# Substitutions in a minibinder against the tail terminator

Target, the tail terminator: MAATTAGAIKAHVEALGLSLPMFRDGPRPGQPLPYGVVTEGISIAQPLSSRGDFGDPDAEVVVTEQVQVDLIQQARDSAGRNTERYDLPGLLYRGLHGAQLTQAPGHVYGVRVLSMGRDPIVDNVVRHVLQLQLDRDLLPAT

Starting design, a minibinder of 71 residues: SNGFSVKSPEFREILYKTIHKLNNEGYLEDVDGITLEKVKAMSGFSDEQAKEALRRIKKIFRAIQELSKLQ

Predicted starting complex, target first:
């Protein structure tokens, strides 16, 4: 089975030691907060050079891919006490920006966090949205 | 020694690591600021290897810039 960008990001975040489970297709019902969700966006690449010259560095295909990482937290417990981990968005940012992904499809040229925002609290849920750009090739290694 | 061909897998692996480092240092936003000396320092490449690496790096970064405009 081929690795996916979302799978690579999930594996990377889970290796950061943040106690933050990550899901690609949303969590199972009843999943305790906090957790994260990785959603692949759409981005298509073009060849760098003439087609059909397999193995030539100039024949590489560059892919720029948008990925969204959501951090989902509970704002308050039943007693009204704050349960949001205020440090977690920054830890996630620093763990993702410039990350070396081990399970990415192809060679990764870079991972950048383009933005990070905190949504208004809805139904006791705090959501941070991190927008990532992942740059990679698509050609197999020779 | 560090004398392998620019067509070798060894060159490609070092090249990709160098690209990643340059990206992390923000050179995607300053492609023309990438110098031969910077590439040599980051990669350990010889002059000949570094010249080819620089050419490929700039080409890749410019492609990334162009694709980013489509978003």

The site is a set of target strands and neighbouring loops, which the starting binder meets with two helices. In helix 1, binder Tyr16, Ile19, His20 and Asn23 gather around target Tyr109, while His20 and Asn24 hydrogen bond to the target backbone at Ala99 and Gly98, respectively. In helix 3, binder Ile60 and Ile64 also rest against target Tyr109, and Leu67 lies among target Ile44, Ala45, Gln46, Val62 and Thr64.

Nothing here is measured in the laboratory: the structures and the effect of each substitution are computational predictions. Each variant is made from the best design so far, called the incumbent, and compared with it.

## Asn23Thr

Asn23Thr, in helix 1, is predicted to strengthen binding and is carried forward. Threonine keeps the hydrogen bond that asparagine makes to the backbone of target Tyr109 and adds packing against target Gly110 and Arg112. Its branched side chain probably fits this strand more closely. Salt bridges also appear from binder Glu29 to target Arg112 and from binder Arg56 to target Glu60.

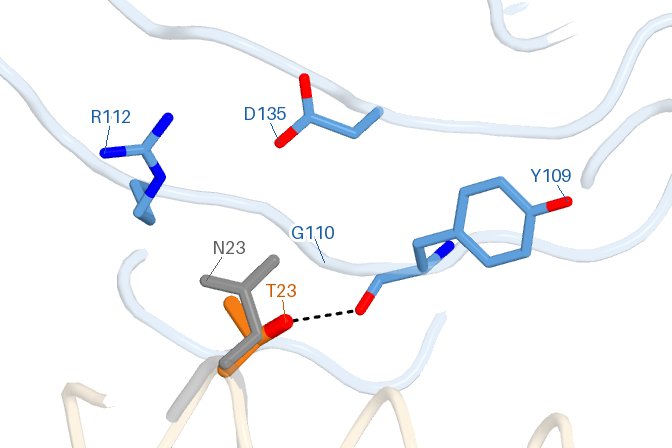
Asn23Thr, with the old side chain in gray, the new one in orange, and target Tyr109, Gly110, Arg112 and Asp135 in blue. Dashes in these pictures mark polar contacts in a single prediction; the text counts only contacts that most of the models share.

## Ile19Pro + Ser68Tyr

Ile19Pro + Ser68Tyr is predicted to be severely damaging, and the incumbent stands. Binder Ile19, in helix 1, rests on target Tyr109, and binder Ser68, in helix 3, hydrogen bonds to target Gln133. The variant cannot be placed reliably on the target, so its contacts are unknown. Proline may disrupt the helix, and tyrosine may be too large for the serine's place, but their effects cannot be separated.

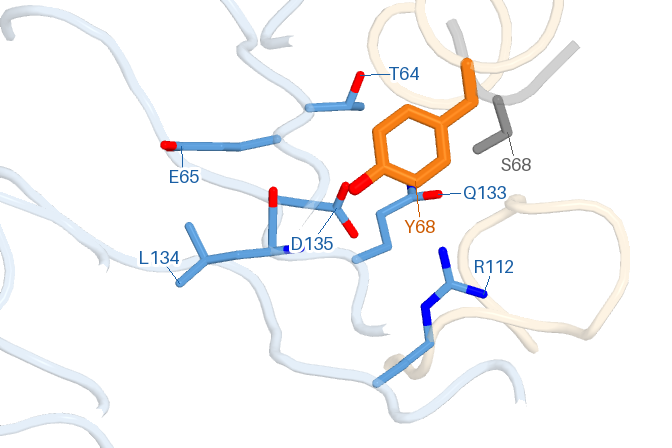
Ser68Tyr, with the variant laid onto the earlier design's pose, near target Thr64, Arg112, Gln133 and Asp135.

## Leu28Glu

Leu28Glu, in the loop after helix 1, is expected to hurt greatly and is not kept. Leucine packs against target Arg112, whereas glutamate forms a salt bridge with it. Binder His20 meanwhile loses its packing against target Tyr109 and Gly110. A charge pair competing with water may be a poor exchange for this nonpolar contact, especially as binder Glu29 already pairs with the same arginine.

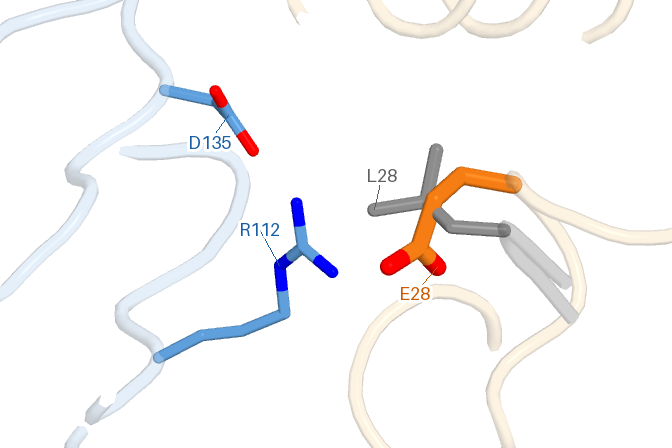
Leu28Glu beside target Arg112 and Asp135.

## Ile19Phe

With Ile19Phe, binding is predicted to weaken sharply, so isoleucine stays. The incumbent's Ile19 lies against target Tyr109, but the variant yields no dependable arrangement of the complex. Phenylalanine is also hydrophobic, which suggests that this helix 1 position depends on shape and may lack room for a rigid ring.

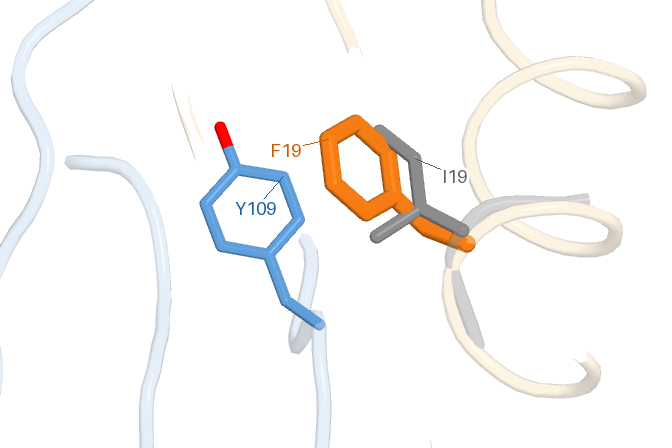
Ile19Phe with target Tyr109.

## His20Val

His20Val, in helix 1, is predicted to be damaging and is set aside. Histidine hydrogen bonds to target Gln100 and the backbone of Ala99, and packs against Gln100, Tyr109 and Gly110. Valine retains only the Tyr109 contact. Short and nonpolar, it probably leaves the target loop unanchored, and new salt bridges from binder Arg55 and Lys59 to target Asp53 do not appear to compensate.

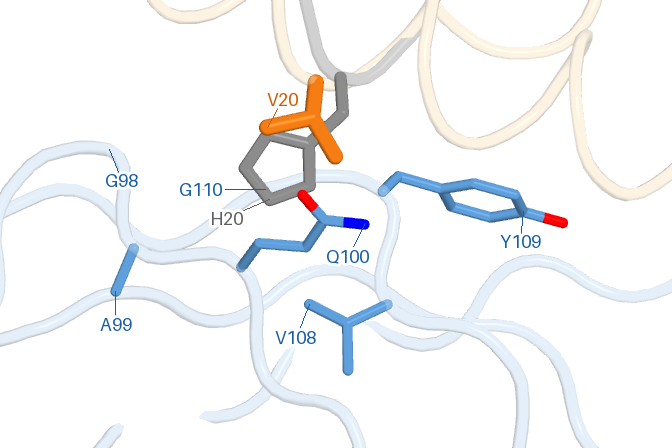
His20Val among target Ala99, Gln100, Tyr109 and Gly110.

## Thr23Val

Thr23Val is predicted to be tolerated, with no clear change, and the incumbent keeps threonine. Valine has a similar shape but no hydroxyl. It still packs against target Arg112, while the hydrogen bond to the Tyr109 backbone and the Gly110 contact disappear. Since asparagine makes that bond and valine does not, the earlier gain seems to owe more to a compact, branched side chain against Arg112.

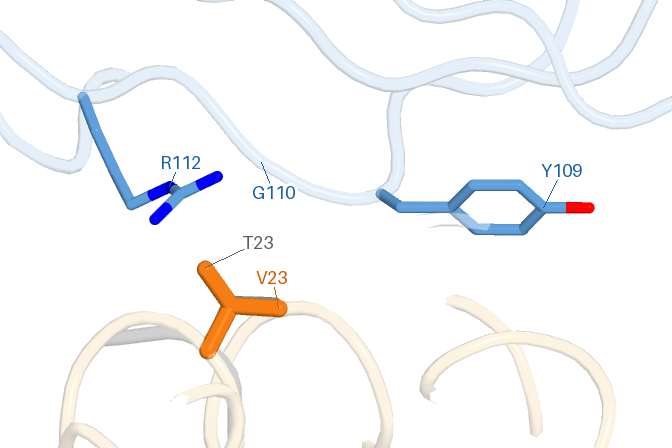
Thr23Val alongside target Tyr109, Gly110 and Arg112.

## Tyr16His

Tyr16His, in helix 1, leaves predicted binding about the same and is not adopted. Tyrosine packs against target His107 and Tyr109 and hydrogen bonds to Glu60 and Asp137. The smaller histidine keeps only the His107 contact. The tyrosine's hydrogen bonds therefore seem to contribute little, perhaps because water serves those carboxylates equally well.

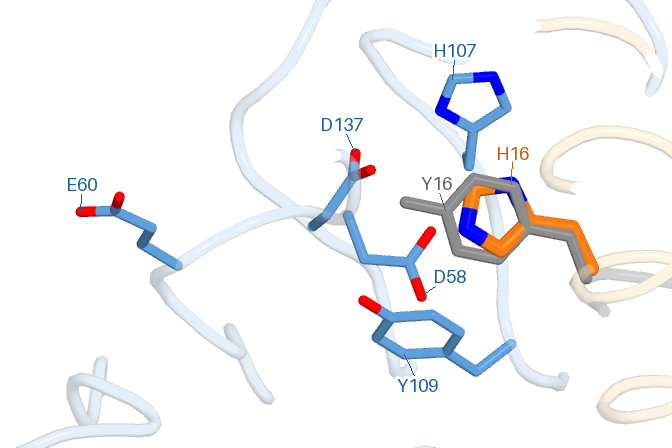
Tyr16His near target Glu60, His107, Tyr109 and Asp137.

## Leu67Asn

Leu67Asn, in helix 3, is predicted to be advantageous, and the variant becomes the incumbent. Leucine only packs against the target strands. Asparagine stays in contact with target Ile44 and Thr64 while hydrogen bonding to Gln46, Thr64 and the backbones of Ile44 and Val62. Its amide both donates and accepts hydrogen bonds, and likely satisfies polar groups that leucine merely covers. Elsewhere, binder Arg12 and Leu15 gain contact with target Phe54.

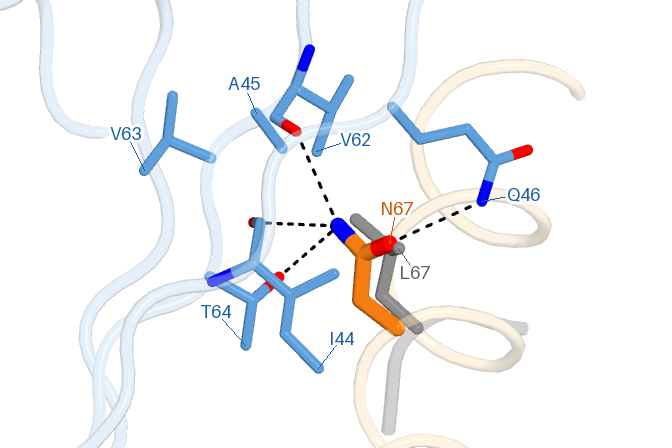
Leu67Asn among target Ile44, Gln46, Val62 and Thr64.

## Asn67Tyr

Asn67Tyr is expected to hurt, so asparagine remains. Tyrosine still packs against target Ile44 and Thr64, and reaches further to touch Gln133 and hydrogen bond to Gln66. It gives up all of asparagine's hydrogen bonds, including that to Gln46. Its bulk may also disturb its neighbours, as binder Ile64 loses contact with target Tyr109 and binder Ser68 loses its bond to target Gln133.

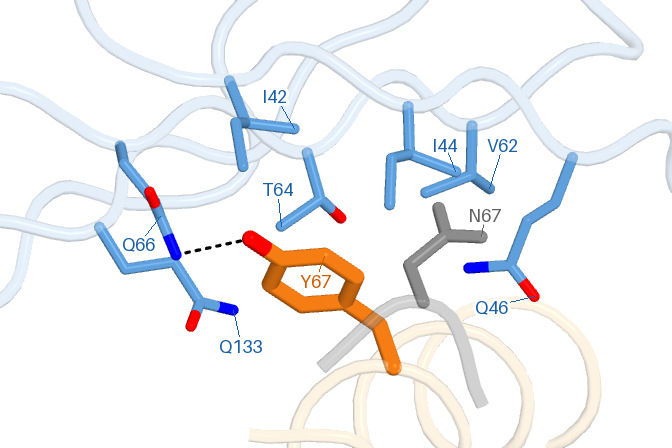
Asn67Tyr with target Ile44, Gln46, Thr64, Gln66 and Gln133.

## Tyr16Gly + Ala41Ser

Tyr16Gly + Ala41Ser is expected to help, and both substitutions are carried forward. Tyrosine packs against target His107 and Tyr109 and bonds to Asp137, whereas glycine only grazes His107, Val108 and Tyr109. Binder position 41, in helix 2, has no consistent target contact as either residue.

Binder His20 gains packing against target Gly110, but binder Glu29 loses its salt bridge and Asn67 its bond to the target Ile44 backbone. These contacts do not readily explain the gain. Removing the ring may let helix 1 settle differently, though neither substitution can be credited alone.

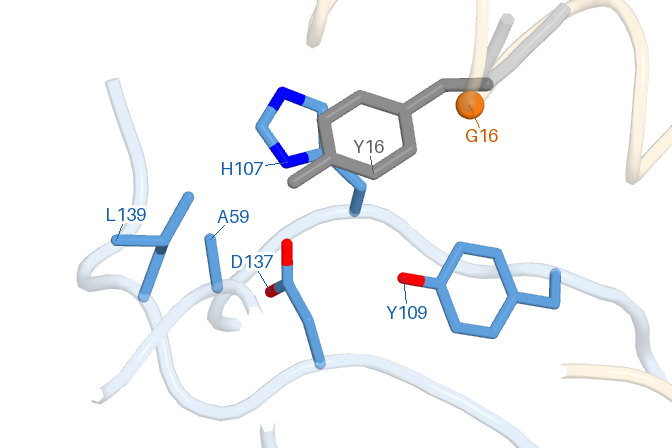
Tyr16Gly near target His107, Tyr109 and Asp137.

## Arg12Lys + His20Met

Arg12Lys + His20Met, both in helix 1, is predicted to weaken binding, and neither is kept. Lysine exchanges arginine's hydrogen bond to the backbone of target Phe54 for salt bridges with Glu60 and Asp137 and contact with His107. Methionine covers much the same surface as histidine but makes no hydrogen bond to the target Ala99 backbone. That loss echoes His20Val, although the lysine, or the lost bond from binder Asn67 to target Gln46, could also be responsible.

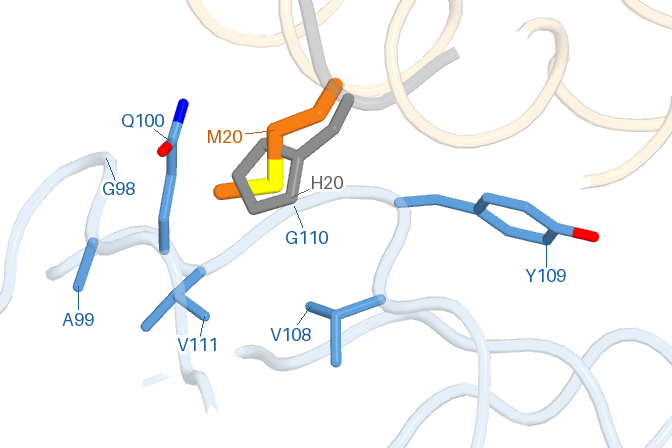
His20Met among target Ala99, Gln100, Val108, Tyr109 and Gly110.

## Asn67Asp

For Asn67Asp, the predicted effect is strongly damaging, and the incumbent is unchanged. Aspartate is nearly the same shape as asparagine and still bonds to target Thr64, but the hydrogen bonds to Gln46 and the Val62 backbone are lost. A carboxylate cannot donate as the amide does, and partly burying its charge is probably costly.

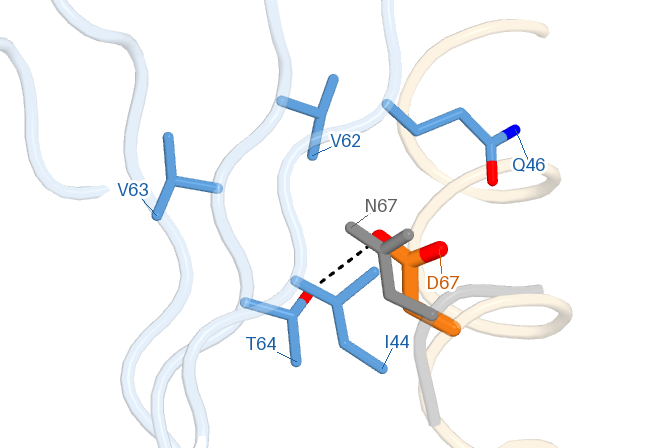
Asn67Asp beside target Ile44, Gln46, Val62 and Thr64.

## His20Arg

His20Arg is expected to hurt binding and is dropped. Arginine packs against and hydrogen bonds to target Gln100, but forfeits the bond to the Ala99 backbone and the contacts with Val108, Tyr109 and Gly110. Valine, methionine and arginine all lack that backbone bond, suggesting that histidine suits the site by placing a polar group there from a compact ring.

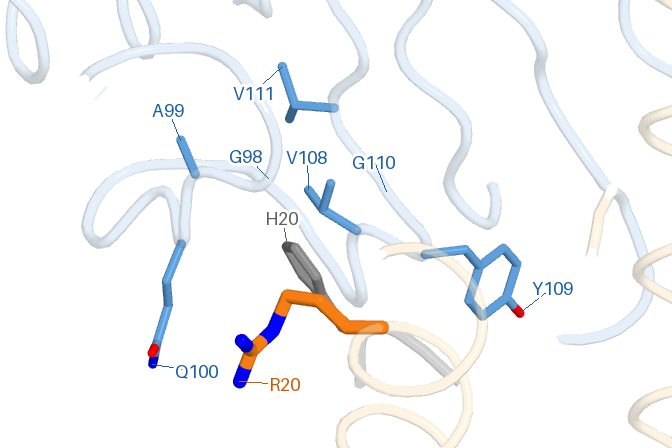
His20Arg with target Ala99, Gln100, Val108, Tyr109 and Gly110.

## Leu70Phe

Leu70Phe, near the end of helix 3, is predicted to be tolerated without benefit, so leucine is retained. Both side chains lie against target Ile44. Binder Gln71 loses its contacts with target Ile44 and the Thr64 backbone, while binder His20 gains a bond to target Gln100. Position 70 apparently has room for either hydrophobic shape.

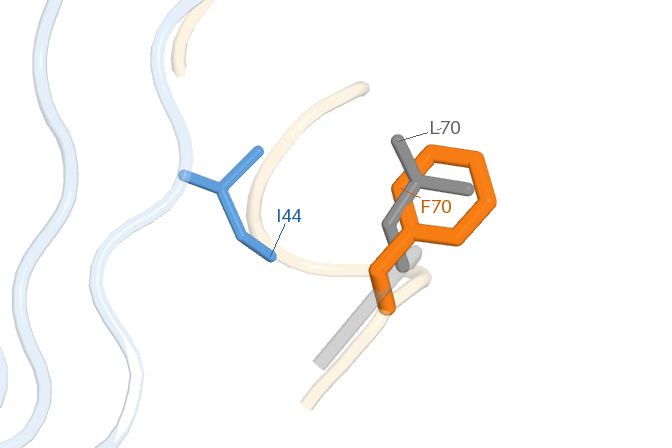
Leu70Phe next to target Ile44.

## Ile64Lys

Ile64Lys, in helix 3, is predicted to weaken binding greatly and is discarded. Isoleucine packs against target Tyr109 and Asp135. Although lysine might seem a natural partner for the aspartate, the variant's placement is too uncertain to assign contacts. A plausible cause is that a flexible, charged side chain removes hydrophobic support from Tyr109.

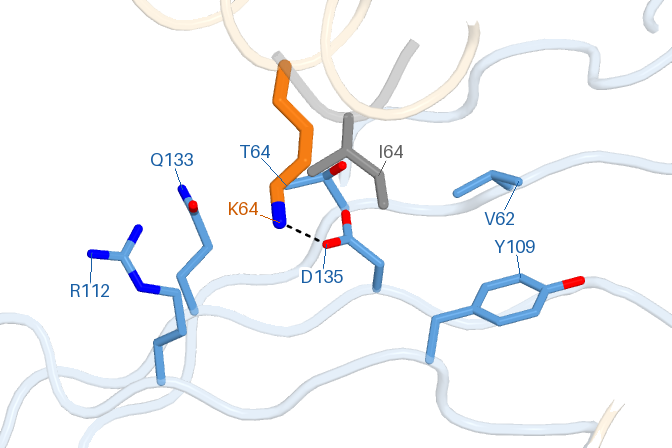
Ile64Lys near target Val62, Tyr109, Arg112 and Asp135.

## Asn67His

Asn67His is predicted to be roughly neutral, and the incumbent keeps asparagine. Histidine preserves the hydrogen bonds to target Gln46 and Thr64. It lacks the bond to the Val62 backbone but packs more broadly, adding Ala45, Gln46 and Val62. Leucine, tyrosine and aspartate all miss the Gln46 bond, so the preference seems to be for a neutral side chain that bonds to both Gln46 and Thr64.

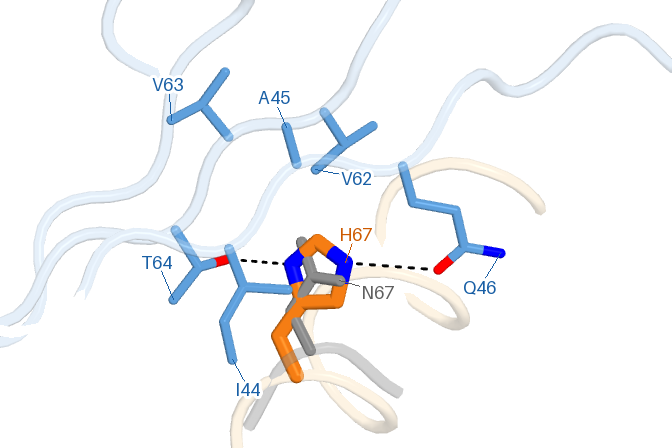
Asn67His among target Ile44, Ala45, Gln46, Val62 and Thr64.

## Asn24Ser

Asn24Ser, in helix 1, is expected to hurt severely and is not kept. Asparagine lies against target Gly98 and hydrogen bonds to its backbone, whereas serine scarcely reaches it. Binder His20 also loses contact with target Gly110. Serine is probably too short to hold the loop, and the return of the salt bridge from binder Glu29 to target Arg112 does not offset this.

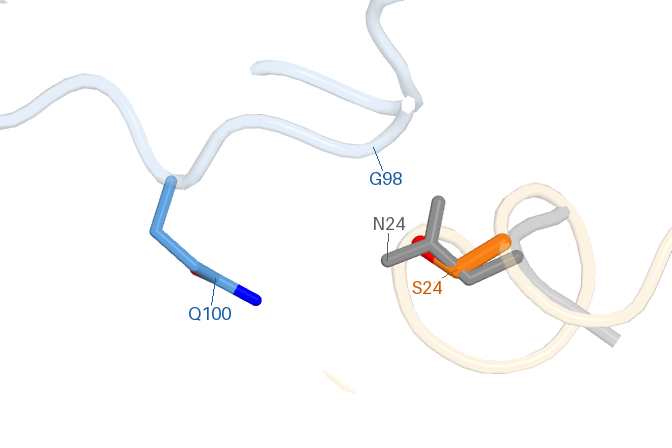
Asn24Ser beside target Gly98 and Gln100.

## Asn23Thr + Leu67Asn + Tyr16Gly + Ala41Ser

The best design overall carries these four substitutions: SNGFSVKSPEFREILGKTIHKLTNEGYLEDVDGITLEKVKSMSGFSDEQAKEALRRIKKIFRAIQENSKLQ

It is predicted to bind far better than the starting design, and its interface is modelled with confidence.

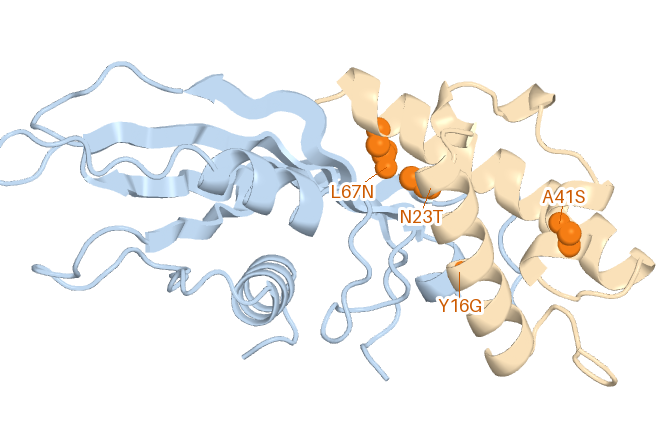
The whole final complex, with the target in pale blue, the binder in pale orange and the side chains that differ from the start as orange spheres.

## What the target asks of a binder

The predictions favor hydrophobic packing around target Tyr109, flanked by neutral hydrogen-bonding side chains. Binder Ile19 and Ile64 supply that packing, along with Ile60, which is not varied. In helix 1, His20 and Asn24 appear to anchor the target backbone at Ala99 and Gly98, and position 23 suits a small branched residue, threonine or valine, against target Arg112. In helix 3, position 67 suits asparagine or histidine, bonded to target Gln46 and Thr64. Binder position 16 does not appear to need a large side chain, and position 70 accepts leucine or phenylalanine.

The predictions disfavor introducing charge as binder Arg20, Glu28, Lys64 or Asp67, placing a large aromatic ring at position 19 or 67, and shortening Asn24. Proline within helix 1 is also suspect, though it is seen only alongside another substitution. Added salt bridges do not make up for lost packing or backbone hydrogen bonds in these variants, so the predictions favor preserving those close contacts first.